# Tuning a two-helix minibinder against a hemerythrin-like protein

The starting design is a 63-residue minibinder whose two helices lie against a mostly helical face of the hemerythrin-like domain-containing protein from Pontibacter sp. SGAir0037. Every structure and binding effect here is computed, not measured.

Target: MQPEHVNIHHEVVHDTATELVLHNGERWQVDETTIHSMRLLQAILQEHAFFYENRTPEAYQVLGQILQEEMQQVNTHCTLKGEAHDMLHVYLKPFEEDAKLLNGNSLATASTAYERMNDHIQLFDTYFK

Starting binder: MSRRERRRRRLEKAIAVELYKIHLSLLRIFYRINGGTMSERRKAEMRREIRSEYQELVEIINQ

Computed backbone of the complex, before any changes:
């Protein structure tokens, strides 16, 4: 009986590629271009919060499109390789998924995705440098 | 509500959406040109200036 195998519910199979962790207690080194791109993503998200009148499906769709375009620029210009690159993808994956939800027609879905993205972007400096 | 009023509201909504897209695009342009050399204080000042311009345009359209 290994009900303790409950932790094998894909946690172990998902090594570091599916979980955001530090590198031996240290933040992962990334390049300057990646850092600048993350600052821009954060600034874009802040602009949306600053203007309450932009809480409409159409405005969220604009936000989602702009964020997806910027994330594509990150991928195009990223020269990072190895474990740091893999960890950056782990970090960005839920952010990219939420950006797609902004493009839908549901205000409630978009608003919830936006708030998750706001929370998530604050974690970047905890894990990366 | 008349057809003319409904059309006007749709036009105003469409213009507001385009202004928002322009606002975010300006922010992207400034960060791409200057982001690597700007301090966080300078970035915050720039954001306030861009916000002021955007708010002014929104006020003009809503008159």
């Amino acid at each position: 009986m290994q009900p303790e195998h409950v932790n094998i519910h894909h946690e172990v199979v998902h090594d570091t590629a599916t979980e955001l962790v530090l590198h031996n207690g240290e933040r992962w080194q990334v390049d300057e271009t990646t850092i600048h791109s993350m600052r821009l993503l954060q600034a874009i998200l802040q602009e949306h919060a600053f203007f309450y009148e932009n809480r409409t499906p159409e405005a969220y769709q604009v936000l989602g499109q702009i964020l997806q375009e910027e994330m594509q620029q990150v991928n195009t210009h990223c020269t990072l390789k190895g474990e740091a690159h893999d960890m950056l993808h782990v970090y960005l994956k839920p952010f990219e998924e939420d950006a797609k939800l902004l493009n839908g027609n549901s205000l409630a879905t978009a608003s919830t995705a936006y708030e998750r993205m706001n929370d998530h972007i604050q974690l970047f400096d905890t894990y990366f440098k | 509500m008349s057809r003319r009023e409904r059309r006007r509201r749709r036009l105003e909504k469409a213009i507001a959406v385009e202004l928002y897209k322009i606002h975010l695009s300006l922010l992207r342009i400034f960060y791409r040109i200057n982001g690597g050399t700007m301090s966080e204080r300078r970035k915050a000042e720039m954001r306030r200036e861009i916000r002021s311009e955007y708010q002014e345009l929104v006020e003009i359209i809503n008159q």

The binder's first helix lays Leu24, Leu27 and Tyr31 across a greasy patch formed by target Leu40, Ala43, Ile44, Leu63 and Ile66. Binder Tyr20 sits at one end, and Arg28 reaches target glutamates at the other. The second helix meets target Glu47 and Phe51.

Each mutant is compared with the parent sequence, meaning the best design so far. All substitutions are in the binder.

## 1. p.Lys43Tyr

Binder Lys43, in the second helix, has no lasting contact with the target. The substitution seems to hurt predicted binding badly. The binder docks differently, with Tyr43 against target Val62, so the new ring may favor a competing arrangement.

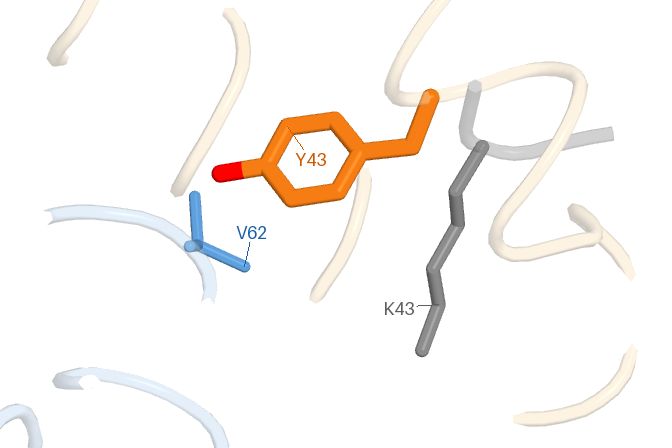
p.Lys43Tyr near target Val62, with the parent laid onto the mutant's pose, the old side chain gray, the new one orange and target residues blue. Throughout, dashed lines are the polar contacts of just the one model drawn; the text counts only contacts that most of the models share.

## 2. p.Lys13Val + p.Leu27His + p.Gly36Phe + p.Arg47Leu

Binder Lys13 forms a salt bridge with target Glu58, and Leu27 rests on target Ala43 and Ile44. Gly36 and Arg47 only graze the target.

The set is expected to lower affinity sharply. Val13 still touches Glu58 but cannot pair with its charge, His27 meets target Glu47, and Leu47 finds no partner. Phe36 gains target Glu32, Thr33 and His36, apparently too little to compensate.

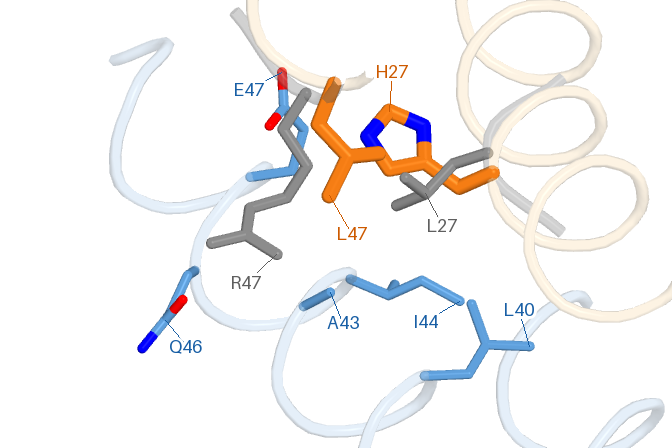
p.Leu27His + p.Arg47Leu beside target Ala43, Ile44, Gln46 and Glu47.

## 3. p.Tyr20Arg + p.Tyr31Phe + p.Gly36Ser + p.Tyr54Phe

Binder Tyr20 hydrogen-bonds to target His48, Tyr31 covers target Leu40 and Ala43, Gly36 skims target His36, and Tyr54 leans on target Phe51.

Per the model, binding falls far below the parent's, and the binder cannot be placed reliably. Three tyrosine hydroxyls disappear together, but no single substitution can be blamed.

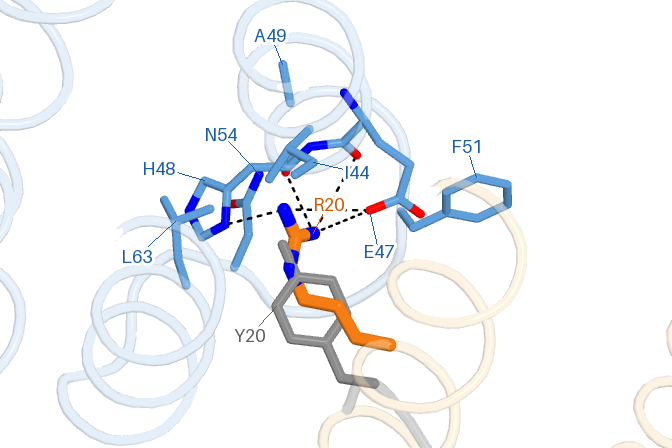
p.Tyr20Arg near target Glu47, His48, Phe51 and Asn54.

## 4. p.Tyr20Arg

This time binder Tyr20 changes alone. Besides bonding to target His48, it touches target Asn54, Ala59 and Val62.

The predicted interaction is essentially undisturbed. Arg20 keeps only Asn54, and binder His23 loses its hydrogen bond to target Glu47, so the contacts do not explain the tolerance. The previous failure evidently needs more than this arginine.

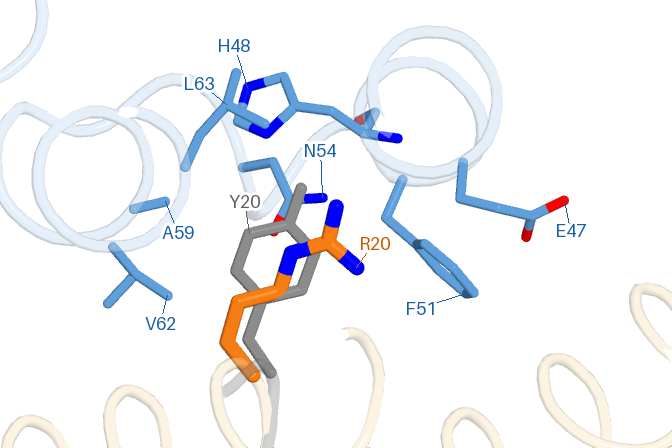
p.Tyr20Arg among target His48, Asn54, Ala59 and Val62.

## 5. p.Gly36Leu

Binder Gly36 sits in the loop between the helices, just brushing target His36. Leucine here seems not to matter for predicted binding. It reaches target Glu32 and His36, while a few contacts elsewhere slip, including binder Tyr31 with target Ala43. The gains and losses may cancel.

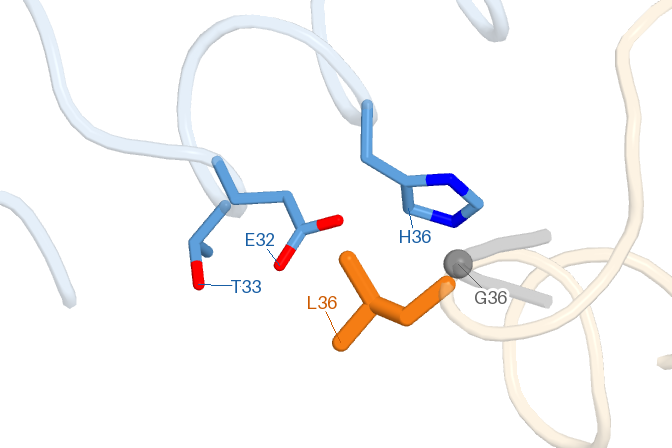
p.Gly36Leu beside target Glu32, Thr33 and His36.

## 6. p.Val17Ile + p.Tyr20Thr + p.Arg28Leu + p.Gly36Ser

Binder Val17 touches target Glu58, Tyr20 bonds to target His48, and Gly36 is peripheral. Arg28 crosses target Leu40 and Ile66 to form salt bridges with Glu69 and Glu70.

These substitutions are expected to cut affinity severely, and no dependable complex emerges. Leucine cannot replace those salt bridges and threonine lacks tyrosine's reach; either could contribute.

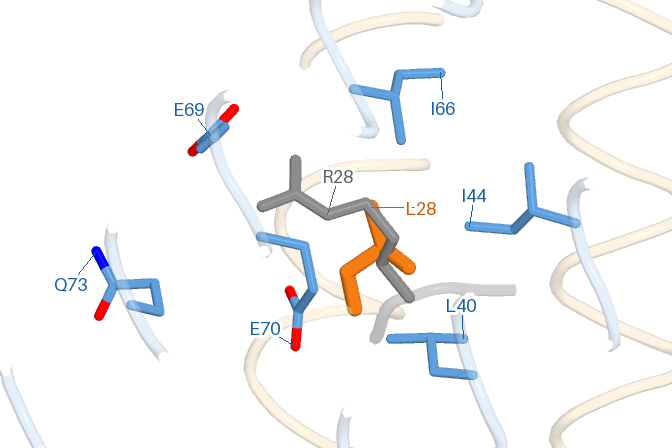
p.Arg28Leu near target Leu40, Ile66, Glu69 and Glu70.

## 7. p.Lys21His + p.Leu24Val + p.Leu27Asn + p.Tyr31Arg

Binder Lys21 lies against target Val62, and Leu24 nestles among target Ile44, Leu63 and Ile66. Leu27 and Tyr31 continue that stripe over target Ala43.

Modelled binding moves steeply downward, and the docking becomes uncertain. Making the stripe smaller and more polar probably leaves the target's greasy patch poorly covered.

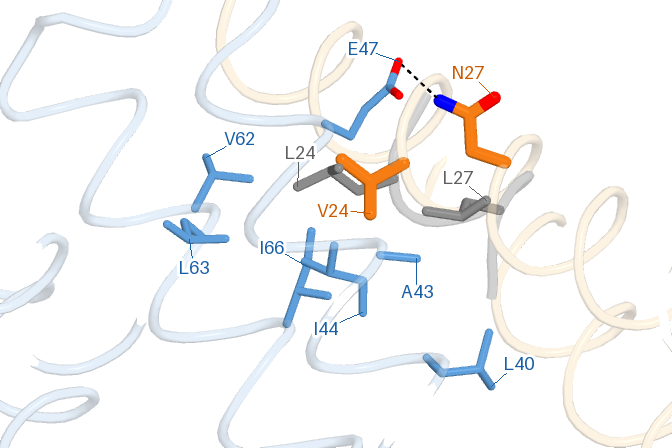
p.Leu24Val + p.Leu27Asn facing target Ala43, Ile44, Leu63 and Ile66.

## 8. p.Arg47Lys

Binder Arg47 makes glancing contact with target Ala43, Gln46 and Glu47. With lysine, the computed interaction holds about steady, and the parent stays. Lys47 hydrogen-bonds to Gln46, and one long, positive side chain seems to serve as well as another at this edge.

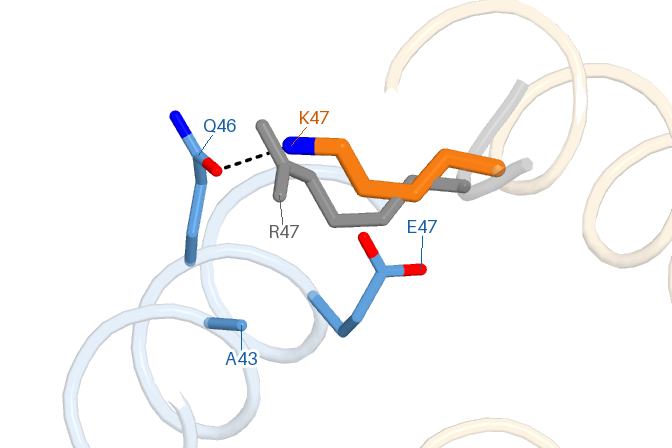
p.Arg47Lys beside target Ala43, Gln46 and Glu47.

## 9. p.Tyr20Asn + p.Leu24Phe + p.Lys43Ile + p.Arg47Asp

Binder Tyr20 and Leu24 span the surface from target His48 to Ile66, while Lys43 and Arg47 contribute little contact.

The combination seems very harmful to predicted binding, leaving no trustworthy pose. Phenylalanine might crowd the leucine's niche, and aspartate might repel target Glu47, but these effects cannot be separated.

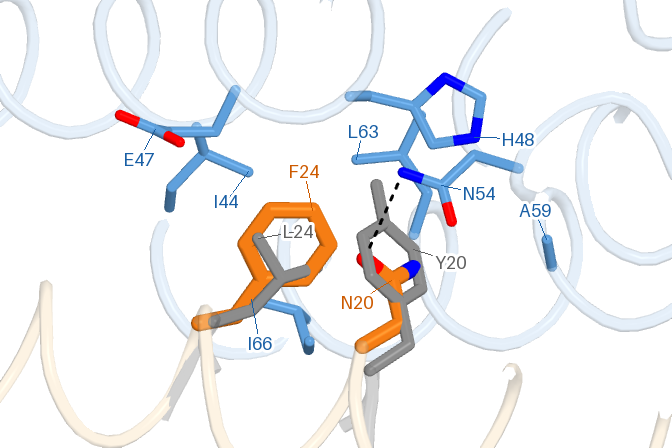
p.Tyr20Asn + p.Leu24Phe near target Ile44, His48, Leu63 and Ile66.

## 10. p.Leu27Gly

Binder Leu27 covers target Ala43 and Ile44. Glycine is expected to lower affinity drastically, and the model cannot settle on a complex. Removing the side chain likely leaves a gap mid-interface, and glycine also tends to destabilize helices.

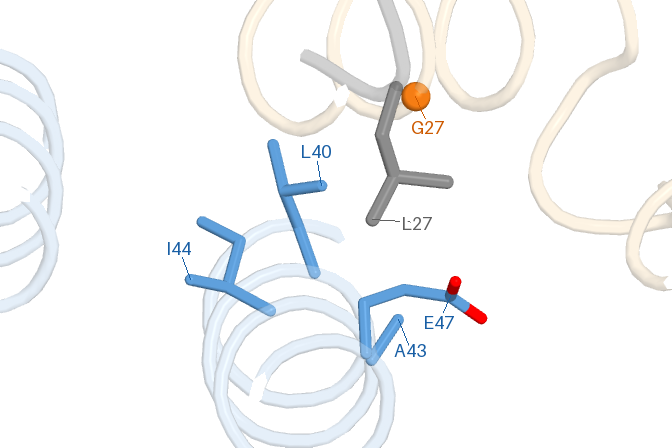
p.Leu27Gly opposite target Leu40, Ala43, Ile44 and Glu47.

## 11. p.Lys21Arg + p.Leu27Arg + p.Arg28Ile + p.Arg51His

Binder Lys21 touches target Val62, and Leu27 touches target Ala43 and Ile44. Arg28 pairs with target Glu69 and Glu70, and Arg51 with target Glu47.

Per the model, binding drops a long way, with no credible placement. Plausibly the chemistry is reversed: charge arrives over nonpolar surface and leaves the positions facing glutamates.

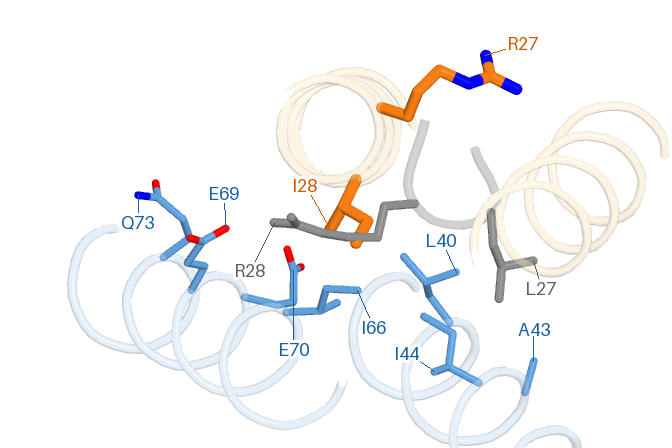
p.Leu27Arg + p.Arg28Ile near target Ala43, Ile44, Glu69 and Glu70.

## 12. p.Arg28Trp

Binder Arg28 lays its stem over target Leu40 and Ile66 and its charged tip by Glu69 and Glu70. Tryptophan badly undermines the predicted interaction, and the pose becomes unreliable. The bulky, uncharged ring cannot form salt bridges, which suggests that nonpolar contact alone is insufficient here.

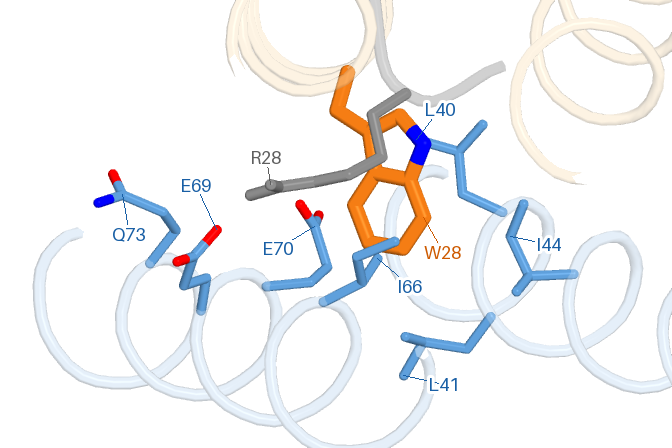
p.Arg28Trp near target Leu40, Ile66, Glu69 and Glu70.

## 13. p.Leu27Ile

Binder Leu27, over target Ala43 and Ile44, changes to its isomer. This seems to help predicted binding, and the mutant becomes the parent sequence.

Ile27 contacts target Glu47 instead, and binder Arg47 also settles against that glutamate. Since His27 reached Glu47 in a poorly rated mutant, that contact is no guarantee. Isoleucine's branched, nonpolar shape may simply seat the helices better.

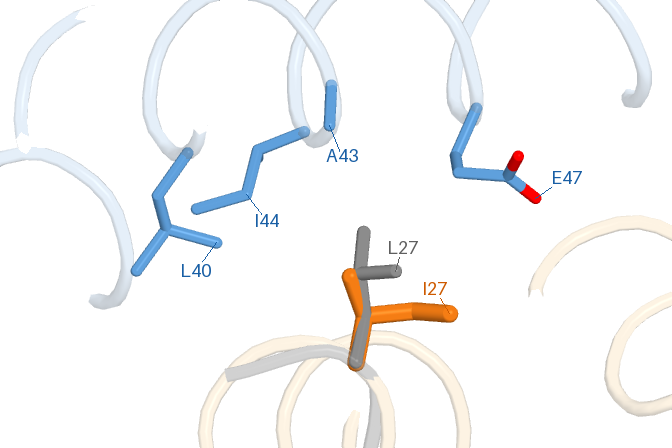
p.Leu27Ile beside target Leu40, Ala43, Ile44 and Glu47.

## 14. p.Lys13Arg

In the new parent, binder Lys13 no longer holds a steady target contact. Arginine is expected to leave affinity intact and is not carried forward. It finds no partner either, consistent with a like-for-like swap outside the interface.

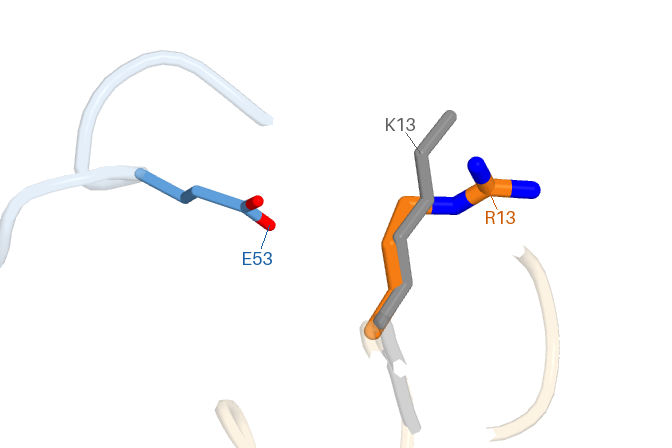
p.Lys13Arg with target Glu53.

## 15. p.Tyr20Asp + p.Lys21Tyr + p.Arg47Pro + p.Arg51Glu

Binder Tyr20 bonds to target His48, and Lys21 touches target Val62. Arg47 and Arg51 now both form salt bridges with target Glu47.

Computed binding plunges, and no convincing complex remains. Likely contributors are proline disrupting the second helix and the new Glu51 repelling the target's glutamate.

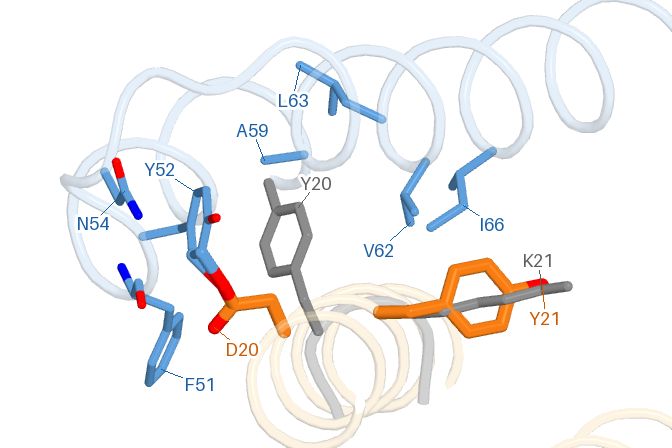
p.Tyr20Asp + p.Lys21Tyr near target Asn54, Ala59, Val62 and Ile66.

## 16. p.His23Lys + p.Arg28Gln + p.Arg47Asn + p.Tyr54Val

Binder His23 and Arg47 engage target Glu47, Arg28 pairs with target Glu69 and Glu70, and Tyr54 touches target Phe51 and bonds to Asn54.

These changes greatly weaken the predicted interaction. Lys23 gains a salt bridge to Glu47, but Gln28 trades its salt bridges for a hydrogen bond to Glu70, and Asn47 and Val54 lose contact. Much of the cover over Phe51 also goes, probably adding to the cost.

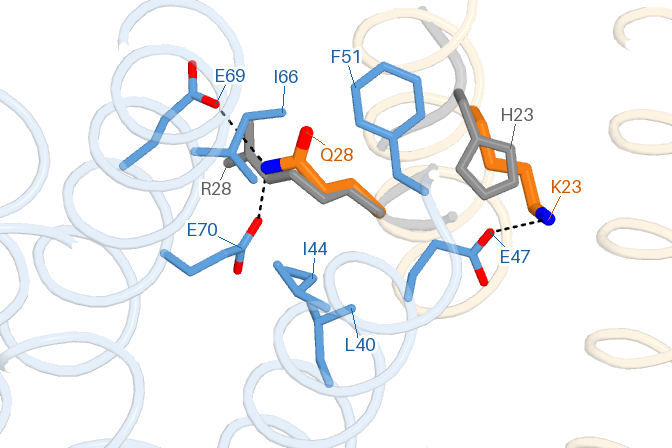
p.His23Lys + p.Arg28Gln beside target Glu47, Phe51, Glu69 and Glu70.

## 17. p.Tyr20Ser + p.Lys21Leu + p.Tyr31Ala + p.Arg51Val

Binder Tyr20 and Lys21 share target Val62, Tyr31 covers target Leu40 and Ala43, and Arg51 engages target Glu47, Phe50 and Phe51.

The set seems to hurt modelled binding heavily. Ser20 bonds to target Asn54 and Leu21 keeps Val62, but Ala31 retains only Leu40 and Val51 scarcely reaches Phe51. Shrinking three large side chains probably sacrifices too much surface.

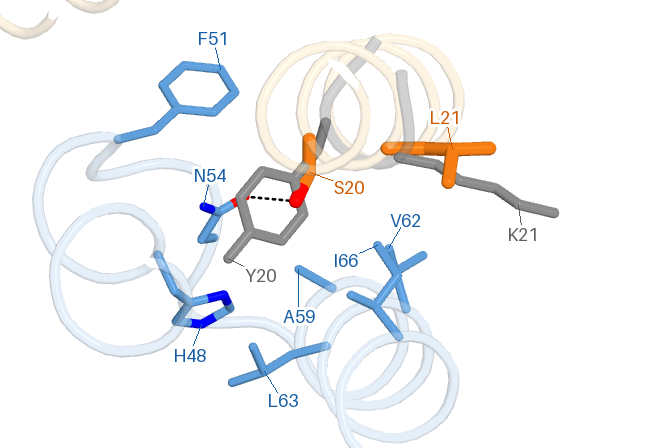
p.Tyr20Ser + p.Lys21Leu near target His48, Asn54 and Val62.

## 18. p.Ile15Val + p.Lys21Phe + p.Arg42Glu + p.Ala44Glu

Of these binder residues, only Lys21 steadily touches the target, at Val62. Together the substitutions are expected to raise affinity, and all four enter the parent sequence.

Phe21 spans target Val62 and Ile66, and binder Tyr20 gains target Leu63, although binder Arg47 loses some contacts. A ring suits this nonpolar surface, but the credit stays shared: the other three make no contact yet could affect the binder's stability or charge.

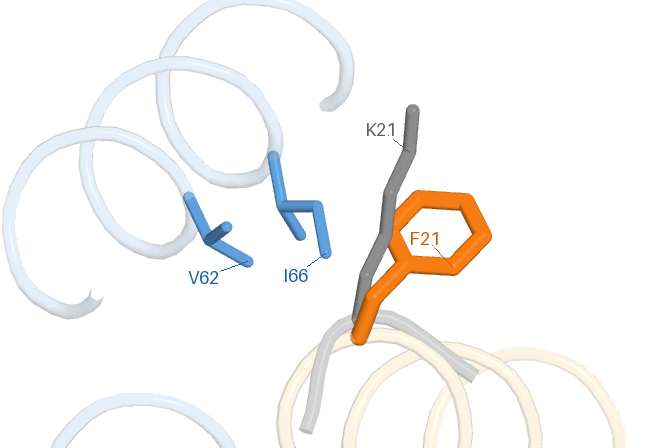
p.Lys21Phe against target Val62 and Ile66.

## 19. p.Tyr20Leu

Binder Tyr20 bonds to target His48 and touches target Asn54, Ala59, Val62 and Leu63. Per the model, leucine sends binding far downward, with no secure pose. Since arginine was tolerated in an earlier parent, the site may need length and a polar tip more than a ring.

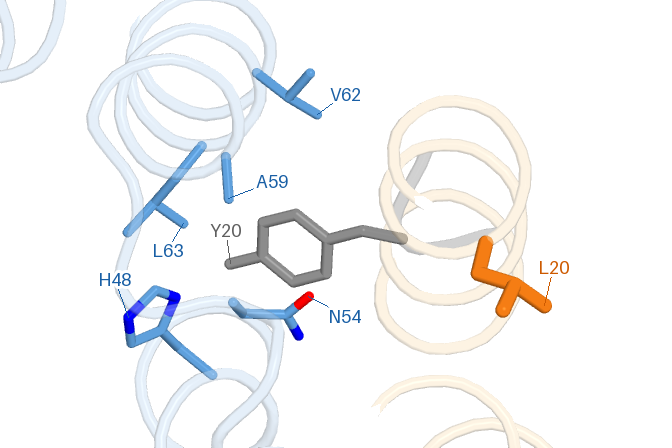
p.Tyr20Leu laid onto the parent's pose, near target His48, Asn54, Ala59, Val62 and Leu63.

## What this target wants

The best design is mutant 18, which carries p.Ile15Val + p.Lys21Phe + p.Leu27Ile + p.Arg42Glu + p.Ala44Glu. It is predicted to bind far better than the start, with a confidently modelled interface.

Final binder: MSRRERRRRRLEKAVAVELYFIHLSLIRIFYRINGGTMSEREKEEMRREIRSEYQELVEIINQ

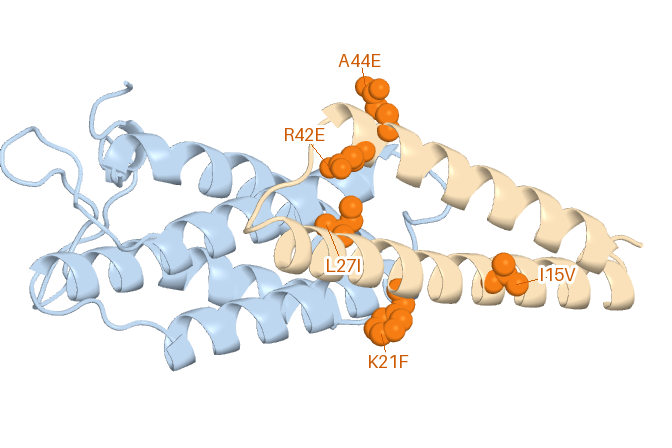
The final complex, with the target pale blue, the binder pale orange and side chains changed from the start as orange spheres.

The predictions favor a nonpolar core on the binder's first helix: Phe21, Leu24 and Tyr31 over target Leu40, Ala43, Ile44, Val62, Leu63 and Ile66, with isoleucine at position 27. Evidence for positions 21, 24 and 31 comes only from combined substitutions.

Around that core, they favor a long, polar-tipped side chain at binder position 20 and arginine at 28 for target Glu69 and Glu70. Binder His23, a positive residue at 47 and Arg51 cover the region around target Glu47 and Phe51. Binder positions 13 and 36 tolerate the single changes tried.

The predictions argue against glycine at binder position 27, tryptophan at 28, leucine at 20 and tyrosine at 43, and against shrinking or adding charge to several core residues at once.